Designing an antibody Fv against a fimbrial protein

The target is a fimbrial protein from Morganellaceae, or possibly one domain of it. Its site spans several strands and their adjoining loops.

Target sequence: MRLTFTGTADSTDITSLYKNNGTATNIAIQLQSGDGATPLGNSKVLTIPTNGQPLVSIPLRTRAFSSLGNGTSGTLSANITATITYL

Starting Fv: VH: QVQLVQSGPEVKKPGASVKVSCKASGYTITDHILSWVRQAPGQGLEWLGWIDPEYGITNYAQKFQGRVTMTTDTSTSTASMELRSLRSDDTAVYYCARIPTYDDDDDYDEDSDGNAPWGQGTLVTVSS VL: DIQMTQSPVSLSASVGDRVTITCRASQSEVSDVNWYQQKPGRAPKLLIYYTSNLATGGPSRFSGRGSETEFSLTISSLQPEDFATYYCQQTYAGQHTFGQGTKLEIK

Here is the predicted structure of the unmutated complex.
Amino acid sequence: MRLTFTGTADSTDITSLYKNNGTATNIAIQLQSGDGATPLGNSKVLTIPTNGQPLVSIPLRTRAFSSLGNGTSGTLSANITATITYL
Amino acid sequence: QVQLVQSGPEVKKPGASVKVSCKASGYTITDHILSWVRQAPGQGLEWLGWIDPEYGITNYAQKFQGRVTMTTDTSTSTASMELRSLRSDDTAVYYCARIPTYDDDDDYDEDSDGNAPWGQGTLVTVSS
Amino acid sequence: DIQMTQSPVSLSASVGDRVTITCRASQSEVSDVNWYQQKPGRAPKLLIYYTSNLATGGPSRFSGRGSETEFSLTISSLQPEDFATYYCQQTYAGQHTFGQGTKLEIK
């Protein structure tokens, strides 16, 4: 099984950060694997062996991140699409 | 100084359960996930799963799914791993550990963390 | 299941030697590995994180590199305290796998 993540990248790190569509400035959104060890930026692909199982759970987490510092208070919003492709 | 201190050694019979505890000090336990790893005598390292102490979210290795439960008690800064239906090949040293991650301890501009301590290990012996 | 295969399984070397240990992933999506040192009777200790970053307080003679399926740990000038077992680890997609280990012995 393959998961492809897509969304609007943040210009400060186009490989790991998504642009905030909310009111906070100098703040981006990072999607991660559930253990926090793997950033899941725009166009990131995860290949996950299913071993023939009908249900696979993939824990995820998010954080706000300010590459340049001086993030302002405000709202956070990003749309991220996970596209599933069976191998 | 960051430390992970584990409970003492255990001797169990096949079919029993064991609970190994891991007390965190020198940091707030909810700031980092904890991974559990074991090492049978003379063997390599085998991952059992991880827990996010802030939300109680767990992810178990397929081999241990259904036999392992990981929990935390944030009031005592203690994580626990319970392994059920013990077999003789579950004899191992069990470790709790942090892994390298992207830091998320309320600071928006922190990056990856190169400090990933391990507990001292807990010997669990399963014999009939 | 991502498998991590270390090579060699064991080796003997002399103080001052340059030593390289390799770790091969079964899938090309493994982007980074961590390296651990374990001495007998002790817990593993992080040496290298995310392929090439030296862990806090680690000796500069240790370095890591690699990408995709091939990763390596190099000790530039072996010291007496470096005789240990070394493990690579991948954490891709929240699933953790260790290599089988490489035992480094003094000649």

Numbering is sequential along each chain, and residues without a heavy-chain or light-chain label are the target's. Every contact and verdict reflects how a structure prediction model sees the interface, with nothing measured in a laboratory. Each variant is made from, and compared with, the best design so far: the incumbent.

Problem: Heavy-chain Tyr108 rests against Ile27, and light-chain Gly94 grazes Ser33 and Asp35. Might heavy-chain Y108L with light-chain G94S be expected to bind more poorly?

Solution: Yes, far poorer binding is expected. No reliable pose emerges, so contacts cannot explain why.

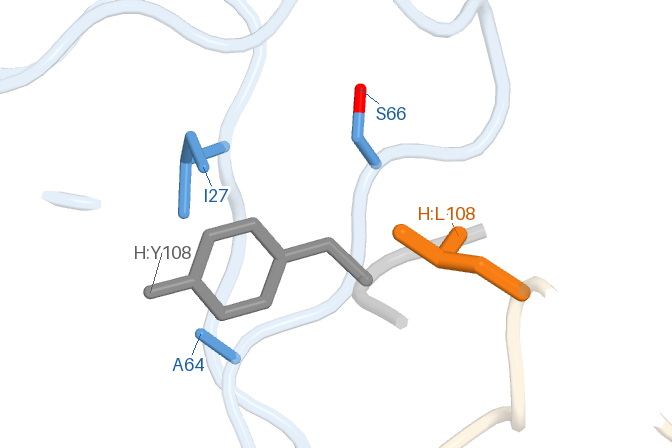
Heavy-chain Y108L is overlaid on the incumbent's pose near Ile27, Ala64 and Ser66, with the old side chain gray, the new orange and target residues blue. Throughout, dashed lines are the polar contacts of just the one model drawn; the text counts only contacts that most of the models share.

Problem: Heavy-chain Asp52 forms a salt bridge with Arg61, and heavy-chain Ile99 lies against Asp35. Would heavy-chain D52R and I99M hurt the binder's grip?

Solution: Yes, predicted binding weakens sharply, leaving the pose uncertain. Repulsion between the new arginine and Arg61 is plausible, though the methionine may contribute.

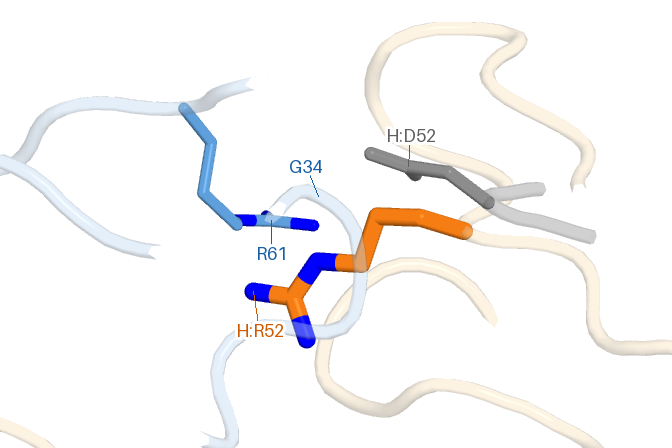
Heavy-chain D52R is overlaid on the incumbent's pose near Gly34 and Arg61.

Problem: Light-chain Tyr50 hydrogen-bonds to the Ala37 backbone. Light-chain Tyr92 bonds to the Val45 backbone and contacts Thr38 and Leu46. Hypothetically, would light-chain Y50S and Y92W make binding worse or better?

Solution: Far worse, the model predicts, and it cannot place the binder confidently. Serine may be too short to reach Ala37, and tryptophan lacks tyrosine's hydroxyl.

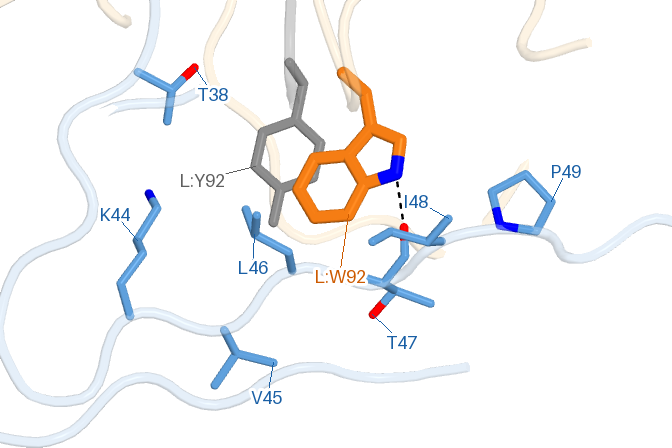
Light-chain Y92W appears with Thr38 and Lys44 through Pro49.

Problem: Heavy-chain Pro100 brushes Ala37, while light-chain Thr91 skims Asp35, Ala37 and Thr38. What verdict would you give heavy-chain P100V with light-chain T91H?

Solution: Unfavourable; predicted binding goes down, with no dependable pose. Losing proline may loosen CDR-H3, or histidine's ring may fit poorly.

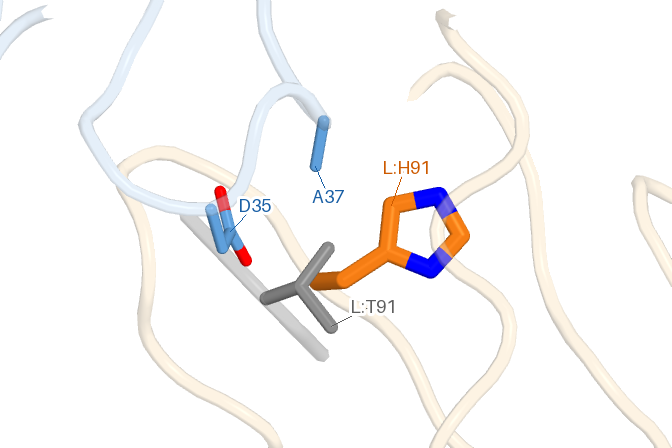
Light-chain T91H appears with Asp35 and Ala37.

Problem: Heavy-chain Tyr108 contacts Ile27, and heavy-chain Asp109 grazes Phe65 and Ser66. Is heavy-chain Y108D with D109Y an upgrade or a downgrade?

Solution: Neither; the prediction is a sideways move, and the incumbent stays. The aspartate finds no steady partner and the tyrosine only brushes Phe65, Ser66 and Gly69, suggesting that Ile27 packing is dispensable.

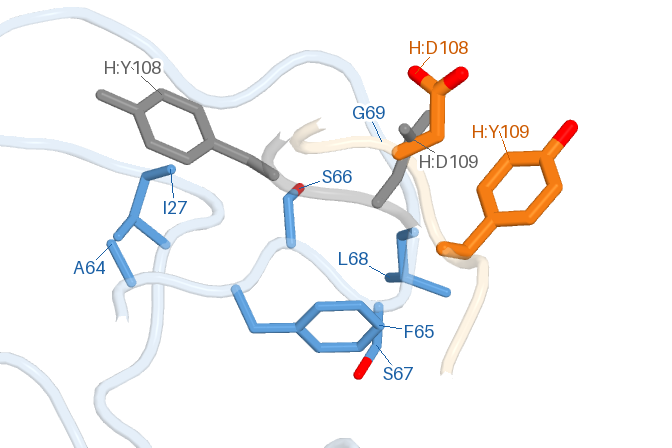
Heavy-chain Y108D and D109Y appear with Ile27 and Ala64 through Gly69.

Problem: Light-chain Tyr92 engages Thr38, Val45 and Leu46, while light-chain Gln95 has no steady contact. If the incumbent acquires light-chain Y92E and Q95W, which direction would binding move?

Solution: Upward, the model predicts, making this the incumbent. The glutamate forms a salt bridge with Lys44, which also gains a hydrogen bond from light-chain Ser31. The tryptophan grazes Ile48 and Ser57. Pairing with the lysine, adding nonpolar surface or both may help.

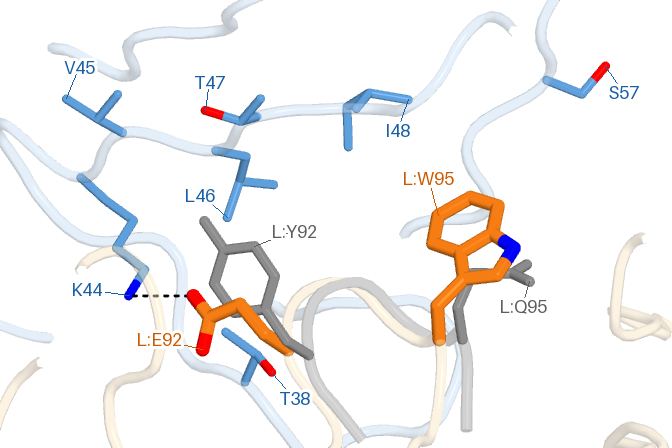
Light-chain Y92E and Q95W appear with Thr38, Lys44 through Ile48, and Ser57.

Problem: Neither heavy-chain Asp111 nor light-chain Asp32 touches the target consistently. Might heavy-chain D111Q with light-chain D32Y be expected to bind more poorly?

Solution: No; better binding is expected, and both changes carry forward. The glutamine has no steady contact, but the tyrosine hydrogen-bonds to Thr38 and the Ala37 backbone. Its longer reach may outweigh two losses: heavy-chain Tyr102's packing against Ala37 and light-chain Glu29's bond to Thr47. Neither change is tested alone.

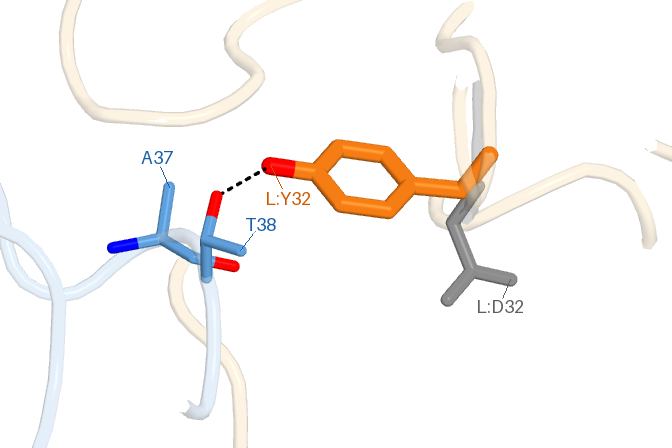
Light-chain D32Y appears with Ala37 and Thr38.

Problem: Heavy-chain Asp109 now lacks a steady contact. Light-chain Ala93 sits against Leu46 and bonds to Thr38 through its own backbone. Would heavy-chain D109I with light-chain A93N hurt the grip?

Solution: No, the predicted grip improves, giving a new incumbent. The isoleucine finds no partner, while the asparagine keeps Leu46 and hydrogen-bonds to the Thr47 backbone. Light-chain Glu29 gains those same two contacts and heavy-chain Gln62 meets Pro49, although light-chain Ser31 loses its Lys44 bond. The pair may help by securing this target strand.

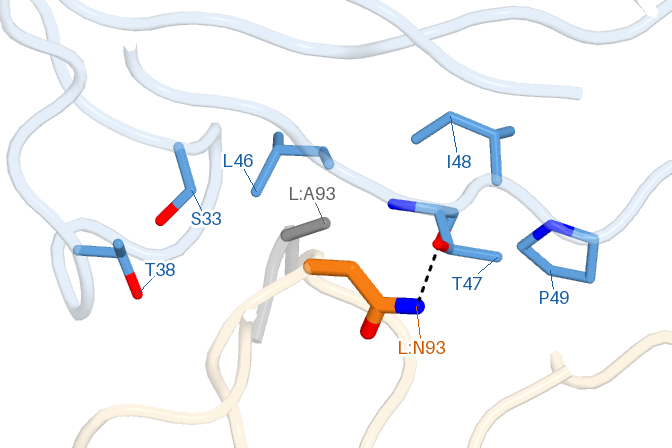
Light-chain A93N appears with Thr38, Leu46 and Thr47.

Problem: Heavy-chain Tyr102 contacts Ala37 and Pro39 and bonds backbone to backbone with Gly36. Light-chain Glu29 lies along Val45 through Thr47, hydrogen-bonding to the last. Hypothetically, would heavy-chain Y102P with light-chain E29W make binding worse or better?

Solution: Far worse in the prediction, with no trustworthy pose. Proline lacks a backbone NH and tryptophan lacks glutamate's acceptor oxygens, so either could break hydrogen bonds.

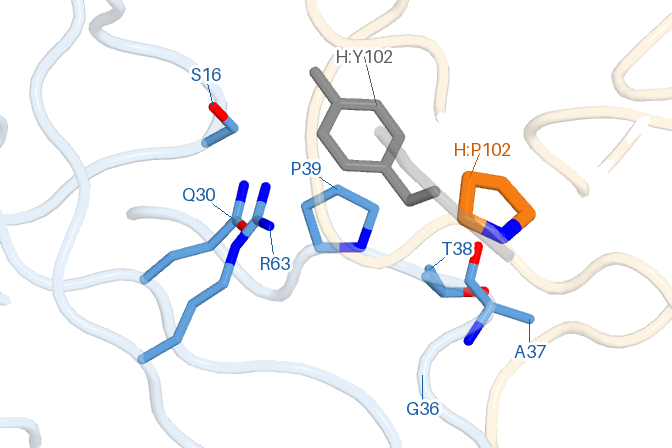
Heavy-chain Y102P is overlaid on the incumbent's pose near Gly36 through Pro39.

Problem: Light-chain Tyr32 bonds to Ala37 and Thr38, and light-chain Trp95 now nestles against Ile48, Pro49 and Ile58. What verdict would you give light-chain Y32F with W95H?

Solution: Unfavourable; modelled binding goes down. Phenylalanine touches Ala37 and Thr38 without hydrogen bonds, and histidine makes no lasting contact. Heavy-chain Gln62 and light-chain Glu29 also lose contacts. The hydroxyl, the larger ring or both probably matter.

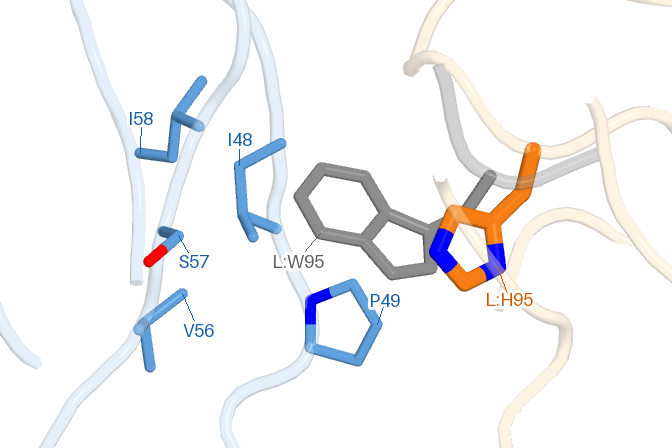
Light-chain W95H appears with Ile48, Pro49 and Val56 through Ile58.

Problem: Heavy-chain Thr101 rests on Gly36, and heavy-chain Asp104, originally paired with Arg61, now only brushes Arg63. Is heavy-chain T101V with D104S an upgrade or a downgrade?

Solution: Neither; predicted binding is similar, and the incumbent stays. Valine keeps Gly36, while serine hydrogen-bonds to Gln30 and contacts Phe65. Light-chain Glu29 loses its Leu46 packing and Thr47 backbone bond, perhaps cancelling those gains.

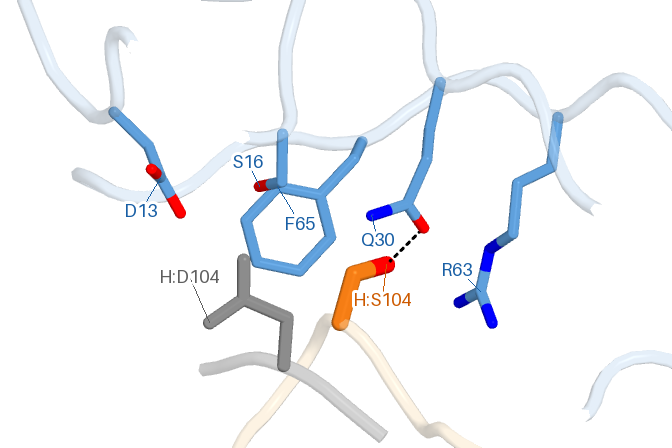
Heavy-chain D104S appears with Gln30, Arg63 and Phe65.

Problem: Heavy-chain Pro100 grazes Ala37, and light-chain Gly94 skims Asp35. If the incumbent acquires heavy-chain P100D and light-chain G94L, which direction would binding move?

Solution: Steeply downward, the model predicts, leaving the pose unresolved. Every variant replacing either residue has fared worse, suggesting that they shape their loops, though neither is changed alone.

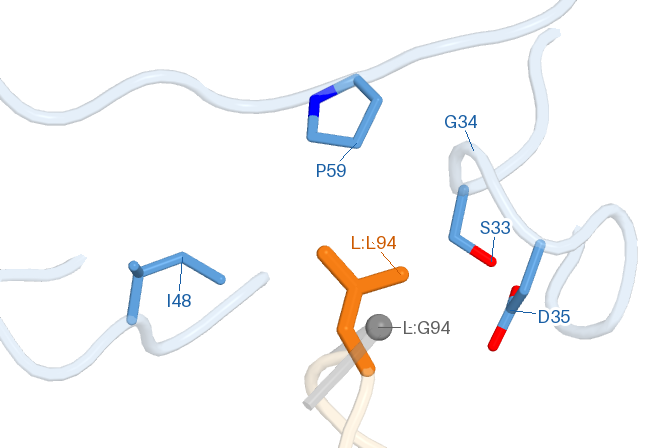
Light-chain G94L appears with Ser33 through Asp35, Ile48 and Pro59.

Problem: Light-chain Glu92 holds Thr38 and forms a salt bridge with Lys44, while light-chain Trp95 covers Ile48, Pro49 and Ile58. Might light-chain E92Y with W95R be expected to bind more poorly?

Solution: Yes, much poorer binding is expected, without a reliable pose. Restoring tyrosine removes the charge pair and arginine brings charge to a nonpolar patch; either could be costly.

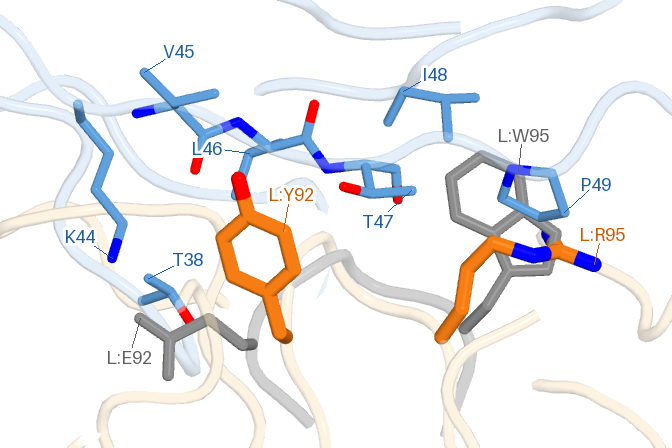
Light-chain E92Y and W95R are overlaid on the incumbent's pose near Thr38 and Lys44 through Pro49.

Problem: Heavy-chain Asp104 lightly contacts Arg63, as light-chain Ser31 does Lys44. Would heavy-chain D104A with light-chain S31K hurt the grip?

Solution: Yes, predicted binding weakens greatly, and the pose is uncertain. Because serine was tolerated in place of this aspartate, lost charge alone seems insufficient. The new lysine may repel Lys44, or alanine may lack needed polarity.

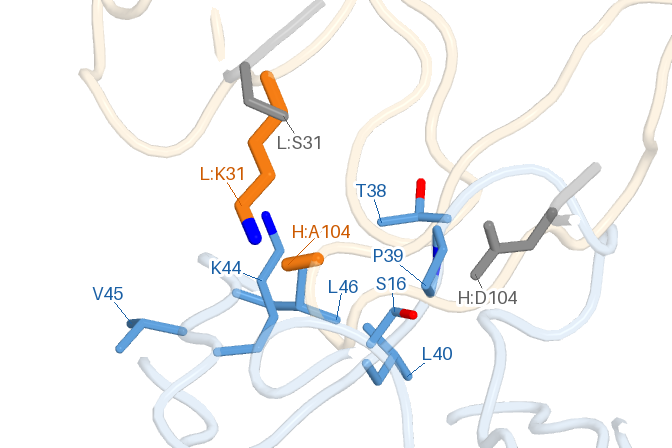
Heavy-chain D104A and light-chain S31K are overlaid on the incumbent's pose with Ser16, Thr38 and Lys44.

Problem: Light-chain Thr91 skims Asp35, Ala37 and Thr38, while light-chain Glu92 engages Thr38 and Lys44. Hypothetically, would light-chain T91M and E92N make binding worse or better?

Solution: Better, by prediction, and this becomes the incumbent. Methionine presses against Ala37, both new residues bond to Thr38 through their backbones, and asparagine replaces the Lys44 salt bridge with a hydrogen bond. Light-chain Glu29 gains a bond to Lys44 and light-chain Tyr32 settles against Thr38, while heavy-chain Tyr102 loses its Gly36 bond. Closer packing may matter more here than charge pairing.

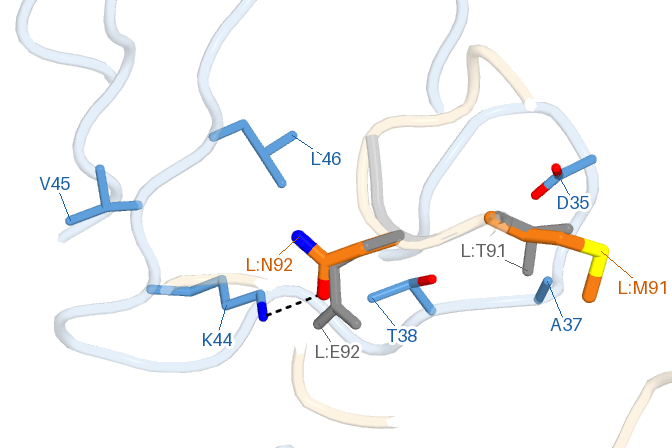
Light-chain T91M and E92N appear with Ala37, Thr38 and Lys44.

Problem: Light-chain Glu29 runs along Lys44 through Thr47, hydrogen-bonding at both ends, and light-chain Ser31 grazes Lys44. What verdict would you give light-chain E29S with S31N?

Solution: Unfavourable; computed binding falls sharply. Both new residues only skim the strand, and light-chain Asn92 loses its Lys44 bond, although light-chain Gln27 gains one to Thr47. Serine is probably too short to replace glutamate, but S31N may share responsibility.

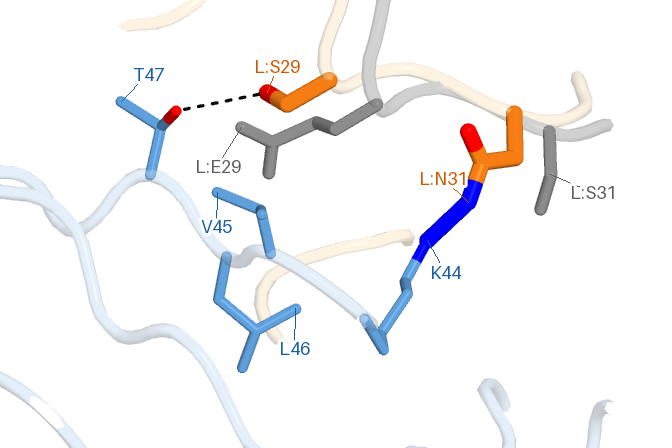
Light-chain E29S and S31N appear with Lys44 through Thr47.

The best design carries heavy-chain D109I and D111Q with light-chain D32Y, T91M, Y92N, A93N and Q95W. It has a confidently modelled interface and is predicted to bind far better than the start.

Final Fv: VH: QVQLVQSGPEVKKPGASVKVSCKASGYTITDHILSWVRQAPGQGLEWLGWIDPEYGITNYAQKFQGRVTMTTDTSTSTASMELRSLRSDDTAVYYCARIPTYDDDDDYIEQSDGNAPWGQGTLVTVSS VL: DIQMTQSPVSLSASVGDRVTITCRASQSEVSYVNWYQQKPGRAPKLLIYYTSNLATGGPSRFSGRGSETEFSLTISSLQPEDFATYYCQQMNNGWHTFGQGTKLEIK

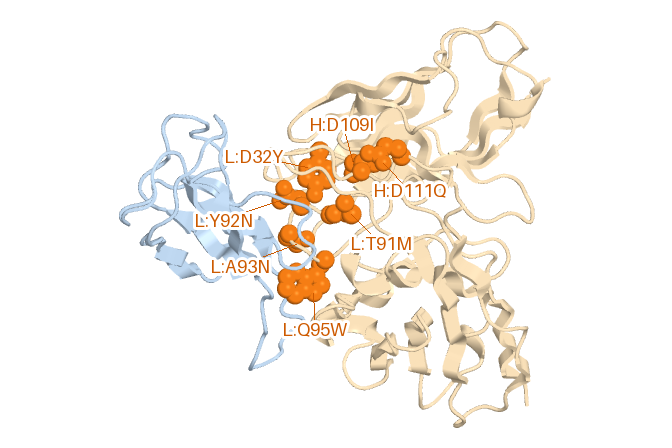
The final complex shows the target pale blue, the binder pale orange and the changed side chains as orange spheres.

The predictions favor a binder that surrounds the Gly34 to Thr38 loop. Heavy-chain Ile33, Trp50 and Ile99 supply bulky packing, light-chain His96 and Tyr50 supply hydrogen bonds, and acidic heavy-chain Asp52 and Asp103 pair with nearby Arg61 and Arg63. Since changes came in pairs, individual preferences remain inferences. On the light chain, these are a long acidic side chain at 29, a hydroxyl-bearing ring at 32, a flexible nonpolar side chain at 91, amides at 92 and 93 for the Lys44 to Thr47 strand, and a large aromatic at 95 for Ile48, Pro49 and Ile58. The predictions argue against placing positive charge opposite Arg61 or Lys44, shortening light-chain Glu29 or Tyr50, and replacing heavy-chain Pro100 or light-chain Gly94.